User: The target is an OsmC family peroxiredoxin from Archaea, possibly a single domain of it.

Target sequence: MEEMKATAIWVDNVRSVVDNDRGHSVVMDLPTNLGGDDTGATALEFAVMALAGCVATIYELTLKKMRIELKSLKVEVEAEKPEGAKTIEKVTVTATVSSDAPEDRLKRAWELTLQSCPVGVLFEKAGVESSYNLKIA

Starting minibinder sequence: GAAARRRSLMRLVAVLRYVSTTVFRNPNAREADYEGAIRLLEEQARRTRNPSHRLIYRMTARQLRERLRRLRAR

This is the structural model for those sequences.
């Protein structure tokens, strides 16, 4: 069983330092128009960033297992939270990859990535409408 | 160890609280207050052994420099 922990420590206003209990810390805040000081990403933005990071990490690992070398990789996530909604309702994920490997191998690795991305699975279980797109540069 | 990680985390929080009360949340903050806070943050960035805390110190200093630039442009 794997346990993951996090501790948020209040700084002031609506600003906190959040640590994973292993020494990796970030600052979370709100924009000024929502009463914050705009000194860090919001908690919801961190969820979106976590999706982008998870897709990138799993794809990188999958490519490594297949002995495919990257020239470049960028993963972009656009999240939609309509006015009045309590949370994100839709995400669109686009990975742009460059490699000397054949396209069919890059696409196969992508398919495997989508099956095993833990954060992607969390978004799906939460009912967030998700689309995943691969662009080969 | 765990004790060292906790001390580093609490120092980070204490420094950020000081910077917040001195400049971010101080309507009377002057250029000298910004400059002093930036110096403190840069010194803490040099001293810390924690890479994520170093990044936070540096990013906070960068945020203060940007705000100071806007203040000077008024």

All structures and binding outcomes here are computed predictions, and none is measured in an assay.

Can you tell me whether R17L improves or worsens binding to the target?

Advisor: Neither; it is predicted to be about neutral. Arg17, in the binder's first helix, hydrogen-bonds to the backbone of the target's Trp10 and Val11 and rests against Val11. Leucine gives up those bonds but keeps the Val11 contact and adds one with Asp12, which may offset the loss. The starting design remains the current lead.

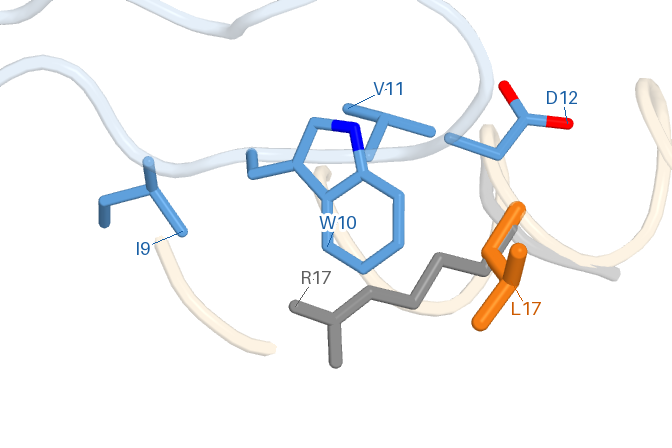
R17L beside the target's Trp10, Val11 and Asp12, with the old side chain in gray, the new one in orange and target residues in blue. Here and below, any dashes link polar atoms that lie close in one sampled model; only those that persist from model to model count as bonds in the text.

User: Does binding get worse or better with F24Y?

Advisor: Better, the predictions say. Phe24, in the first helix, lies against the target's Arg15 and Thr39. Tyrosine keeps both and also reaches Asp37, so its hydroxyl may suit this polar patch. The binder's Arg25 gains a salt bridge with the target's Asp12, although Arg17 loses its bond to the target's Val11 backbone. This variant becomes the current lead.

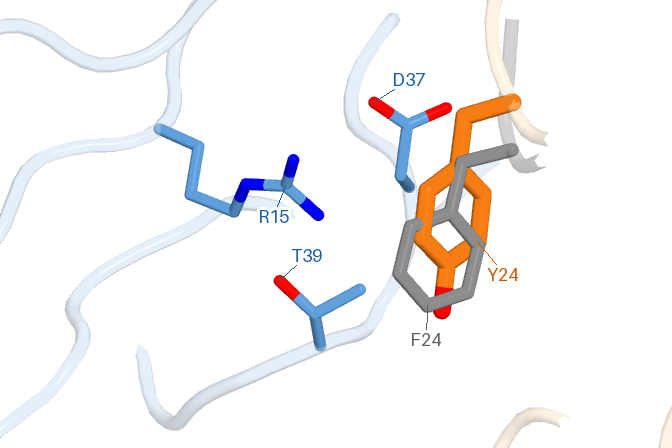
F24Y with the target's Arg15, Asp37 and Thr39.

User: Does the M59Q variant gain or lose affinity compared with the current lead?

Advisor: It gains predicted affinity. Met59, in the binder's third helix, touches the target's Val27, whereas glutamine makes no lasting contact with the target. The contacts don't explain the gain, but the edit is carried forward.

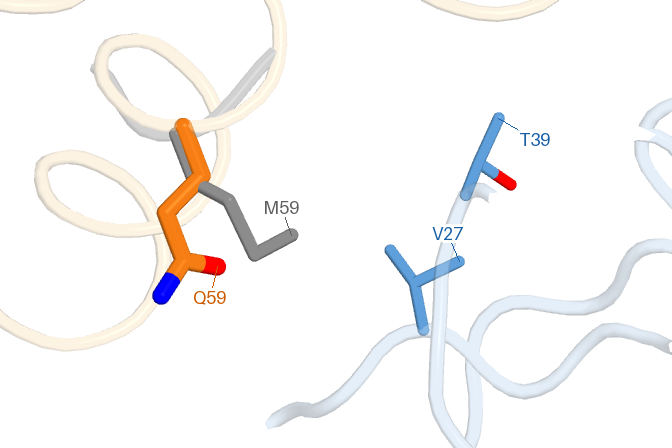
M59Q with the target's Val27 and Thr39.

User: Is the L9F variant a weaker or stronger partner for the target?

Advisor: Weaker, as modelled. Leu9, in the first helix, sits against the target's Ile9 and Asp19. Phenylalanine keeps these and extends to Val17, but the binder's Val13 loses its own contact with that valine. The larger ring seems to displace a neighbor from the hydrophobic patch. Leu9 stays.

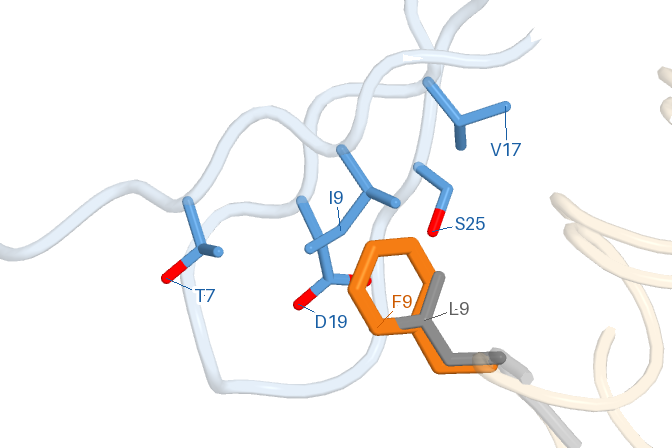
L9F with the target's Ile9, Val17 and Asp19.

User: Is the effect of T60E on affinity positive, negative, or null?

Advisor: Positive, by prediction. Thr60, in the third helix, has no stable contact with the target, while glutamate forms a salt bridge with the target's Arg15. That arginine trades a hydrogen bond with the binder's Ser20 for one with the Leu16 backbone, and the binder's Arg17 regains its bond to the target's Val11 backbone. Pairing the charges is the likely benefit, and Glu60 joins the current lead.

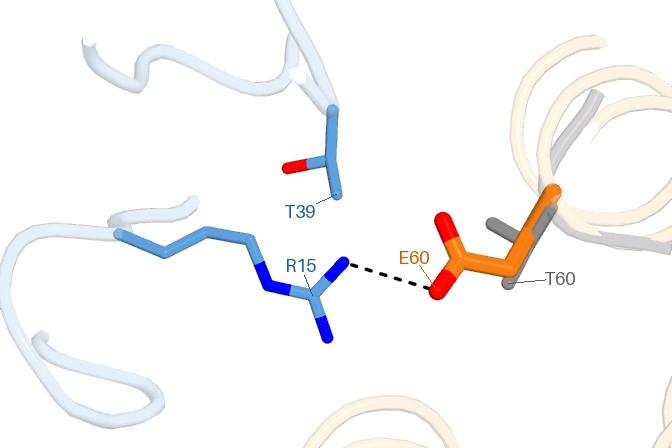
T60E with the target's Arg15 and Thr39.

User: Assess whether V13M damages binding.

Advisor: It does; predicted binding suffers badly. Val13, in the first helix, nestles against the target's Ile9 and Val17. Methionine adds Val11, and the binder's Arg5 now meets the target's Arg22, but the binder's Leu9 loses the target's Asp19. The longer side chain may shift the helix out of a snug fit. Val13 is kept.

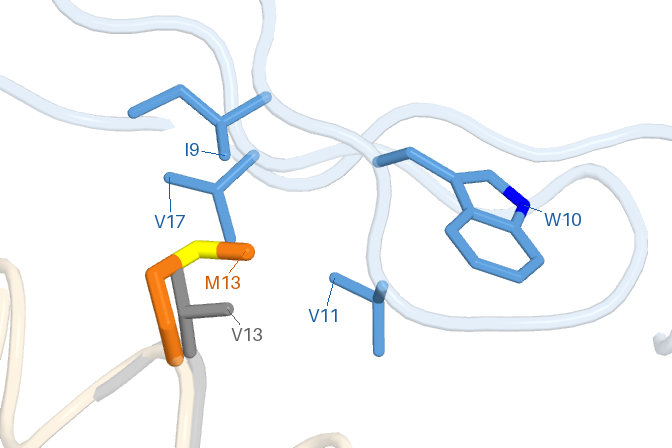
V13M with the target's Ile9, Val11 and Val17.

User: Does S20D improve or worsen binding?

Advisor: It worsens predicted binding sharply. Ser20, in the first helix, hydrogen-bonds to the target's Asp12. Aspartate makes a salt bridge with the target's Arg15, but replaces that hydrogen bond with a negative charge right beside Asp12. Arg15 also loses its links to the binder's Tyr24 and Leu16 backbone. The lost bond and the repulsion probably outweigh the new bridge, and the edit is dropped.

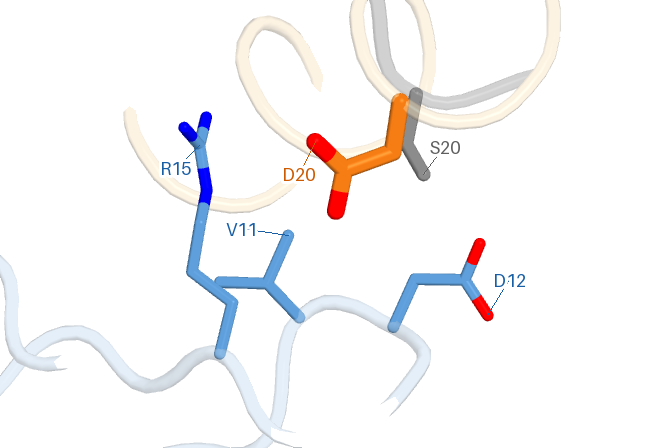
S20D with the target's Asp12 and Arg15.

User: Would binding get worse or better with E60F?

Advisor: Much worse, the model suggests. Phenylalanine settles against the target's Val27 and Thr39, but the salt bridge to Arg15 is gone. Arg15 also slips away from the binder's Tyr24 and Leu16 backbone, bonding to Ser20 instead. Hydrophobic contact appears a poor substitute for the charge pair, so Glu60 remains.

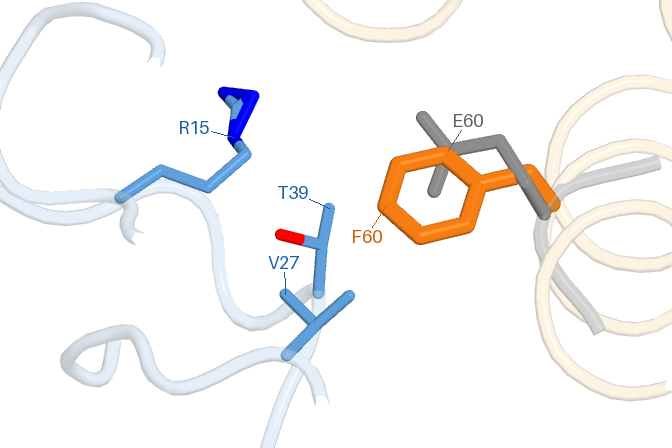
E60F with the target's Arg15, Val27 and Thr39.

User: Does the V13A variant gain or lose affinity?

Advisor: It loses predicted affinity. Alanine still touches the target's Ile9 but falls short of Val17, and the binder's Arg25 loses its salt bridge with the target's Asp12. With methionine also faring poorly, this site seems to need something of valine's size and shape. The current lead is unchanged.

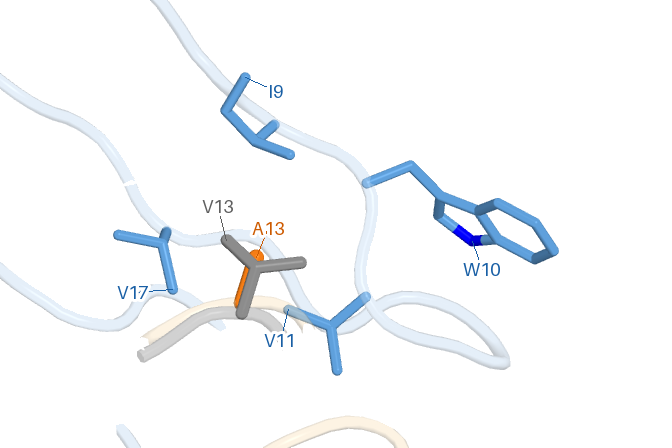
V13A with the target's Ile9 and Val17.

User: Is a variant with both Y24I and R47E a weaker or stronger partner?

Advisor: Stronger, in the prediction. Tyr24 in the current lead lies against the target's Arg15 and Thr39, while isoleucine touches Asp37 instead. The binder's Arg25 also leans onto Asp37, giving up its bridge to the target's Asp12, and the Leu16 backbone loses its bond to the target's Arg15. Position 47, in the second helix, has no persistent target contact with either side chain. Since the edits arrive together, neither can be credited alone. Both are carried forward.

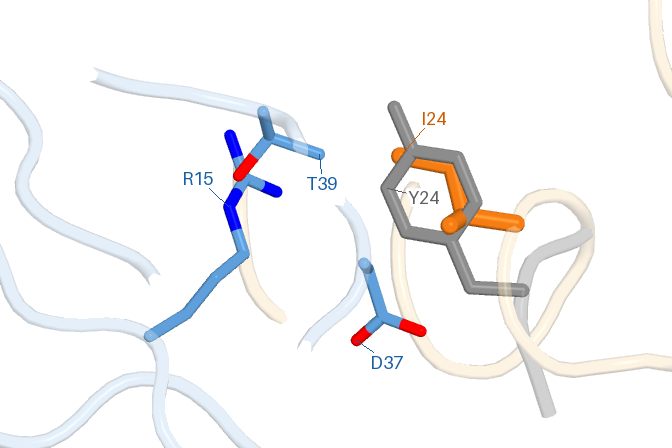
Y24I with the target's Arg15, Asp37 and Thr39.

User: Is the combined effect of L12V and L16P positive, negative, or null?

Advisor: Strongly negative, as computed. In the first helix, Leu12 rests on the target's Val17, and Leu16 grazes its Val11, Arg15, Val17 and Val27. The variant cannot be placed reliably on the target, so there are no new contacts to read. Proline lacks a backbone NH and tends to break helices, making it a suspect, but this step cannot separate the edits. Neither is kept.

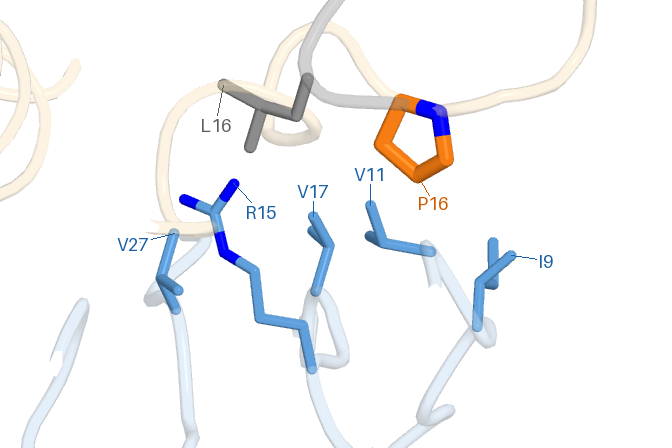
L16P, with the variant laid onto the earlier design's pose, near the target's Val11, Arg15, Val17 and Val27.

User: Assess whether R25M damages binding.

Advisor: It does; the predicted loss is large. The binder's Arg25, in the first helix, lies against the target's Asn13 and Asp37 and forms a salt bridge with the latter. Uncharged methionine retains only Asn13. Losing the hold on the Asp37 loop is the probable cause, and Arg25 stays.

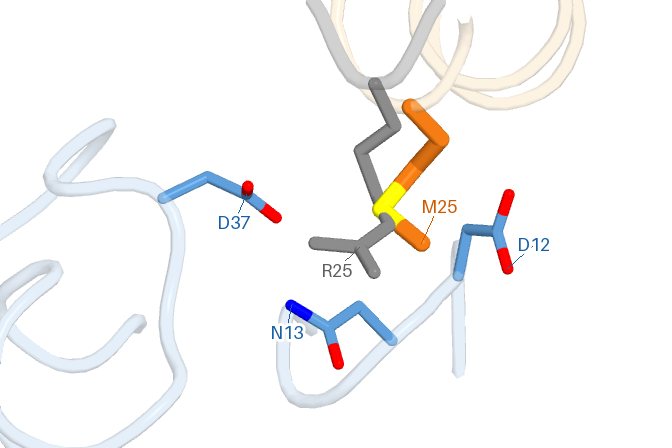
R25M with the target's Asn13 and Asp37.

User: Does L12V on its own improve or worsen binding?

Advisor: Neither; the prediction is about the same. The shorter valine only brushes the target's Val17, where leucine makes fuller contact, so that extra reach seems to matter little. This also points to the proline as the main trouble in the earlier pair. The current lead keeps Leu12.

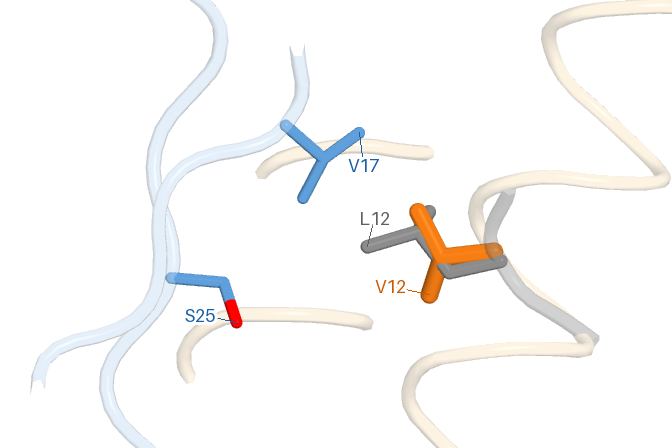
L12V with the target's Val17 and Ser25.

User: Does binding get worse or better with S20V?

Advisor: Far worse, by prediction. Valine still touches the target's Asp12 but cannot hydrogen-bond to it. The binder's Arg25 picks up a bridge to Asp12 yet leaves the target's Asn13, while Ile24 loses the target's Asp37 and Arg17 its bond to the Val11 backbone. Both aspartate and valine remove the serine hydroxyl, which suggests that a small hydrogen-bond donor matters here. Ser20 is retained.

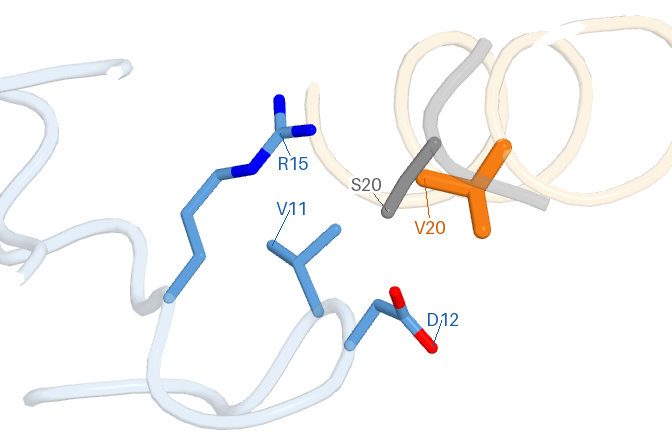
S20V with the target's Val11, Asp12 and Arg15.

User: Does the L16M variant gain or lose affinity?

Advisor: It is expected to lose affinity. Leu16 lightly touches the target's Val11, Arg15, Val17 and Val27, whereas methionine makes a firm contact only with Val27. Branched leucine may fill the space among them better than a flexible, straight chain, though the contacts leave this uncertain. The edit is set aside.

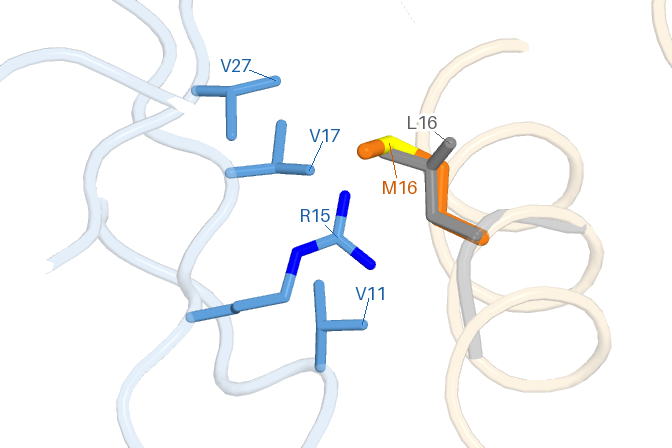
L16M with the target's Val11, Arg15, Val17 and Val27.

User: Is the I56F variant a weaker or stronger partner?

Advisor: Much weaker, as modelled. Ile56, in the third helix, lies along the target strand formed by Ser25, Val26 and Val27. With phenylalanine, no dependable bound arrangement emerges. The ring may be too bulky for the gap between helix and strand, but there are no new contacts to confirm it. Ile56 stays.

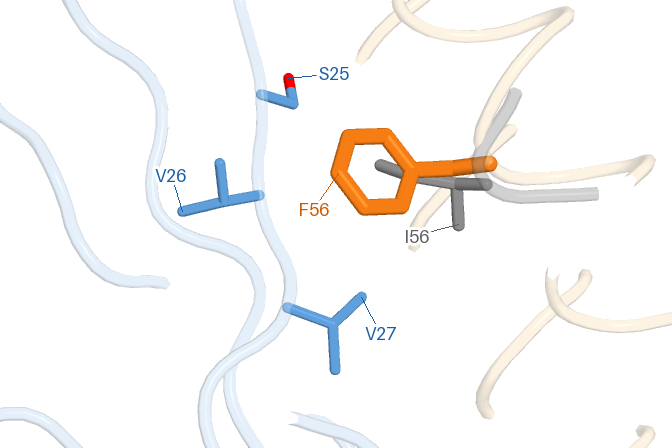
I56F with the target's Ser25, Val26 and Val27.

User: Is the effect of R25K positive, negative, or null?

Advisor: Negative, and by a wide predicted margin. Lysine preserves the salt bridge with the target's Asp37 but loses Asn13, the reverse of what methionine does. Charge alone is apparently not enough, and arginine's length and broad guanidinium group may be what let it engage both residues. The current lead keeps Arg25.

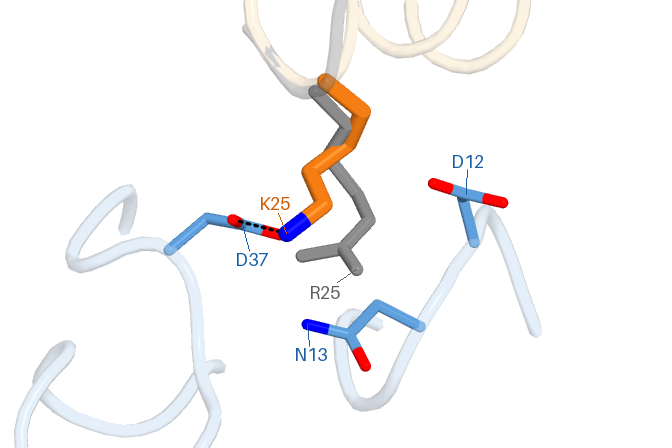
R25K with the target's Asn13 and Asp37.

User: Assess whether A29D together with R67L damages binding.

Advisor: It does; predicted binding falls steeply. Ala29 sits in a binder loop without regular target contact, while Arg67, in the third helix, hydrogen-bonds to the backbone of the target's Asp37. The variant has no trustworthy position on the target. Leucine's side chain cannot make that bond, and Asp29 adds negative charge against an acidic target, but the blame cannot be assigned to either. Both are dropped.

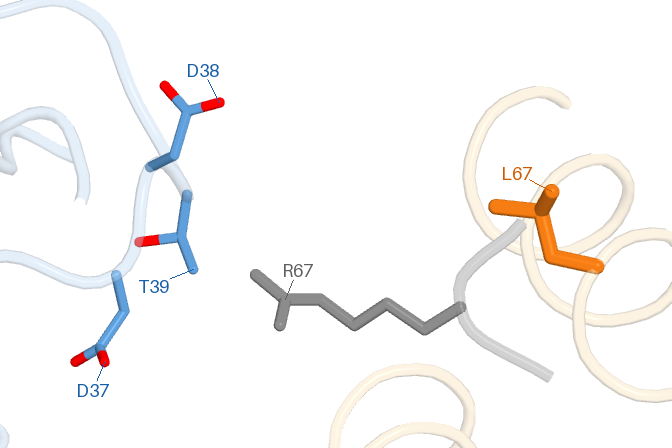
R67L, with the variant laid onto the earlier design's pose, near the target's Asp37, Asp38 and Thr39.

User: Does L9A improve or worsen binding?

Advisor: It worsens predicted binding. Alanine loses leucine's contacts with the target's Ile9 and Asp19 and makes no stable ones of its own. Since phenylalanine also does worse, a medium-sized aliphatic side chain seems to fit best. Leu9 remains.

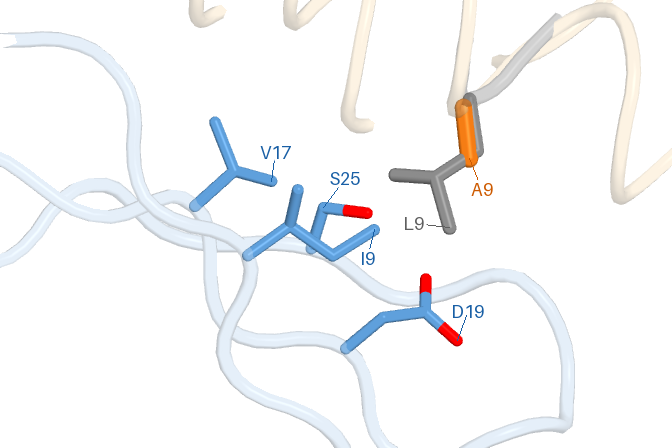
L9A with the target's Ile9, Val17 and Asp19.

User: Which design is best overall, and what does this target want from a binder?

Advisor: The best design carries F24I, R47E, M59Q and T60E. It is predicted to bind far better than the start, with a confidently modelled interface.

Final sequence: GAAARRRSLMRLVAVLRYVSTTVIRNPNAREADYEGAIRLLEEQARETRNPSHRLIYRQEARQLRERLRRLRAR

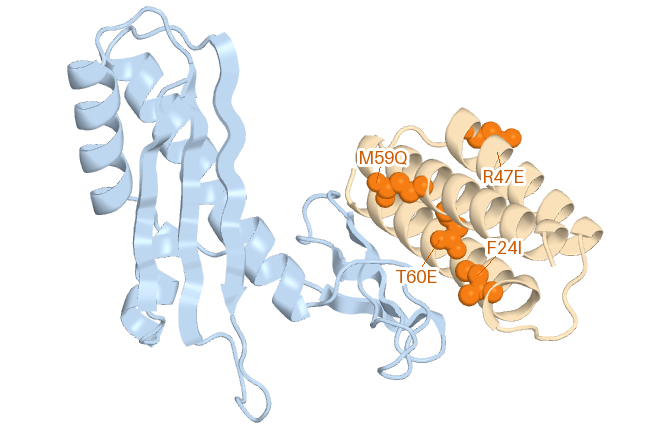
The whole final complex, with the target in pale blue, the binder in pale orange and side chains that differ from the start as orange spheres.

The predictions favor closely fitted aliphatic side chains against the target's strands: the binder's Leu9 and Val13 over the target's Ile9 and Val17, Leu16 beside them, and Ile56 along the target's Ser25 to Val27. Position 12 tolerates valine and position 17 leucine, while position 59 does better with glutamine than methionine.

Around that patch, they favor specific polar partners: the binder's Ser20 for the target's Asp12, Glu60 for its Arg15, and Arg25 for both Asn13 and Asp37. Tyrosine is preferred to phenylalanine at position 24, and isoleucine there is supported only together with Glu47. The binder's Asn50, Ser52 and His53 hydrogen-bond to the target's Gly23 or Ser25, Gln63 to its Thr39 and Arg67 to its Asp37, though none of these is tested singly.

The predictions disfavor extra bulk at binder positions 9, 13 and 56, alanine at 9 or 13, and methionine or, probably, proline at 16. They also argue against an acid or valine at 20, phenylalanine at 60, and replacing Arg25, even with lysine.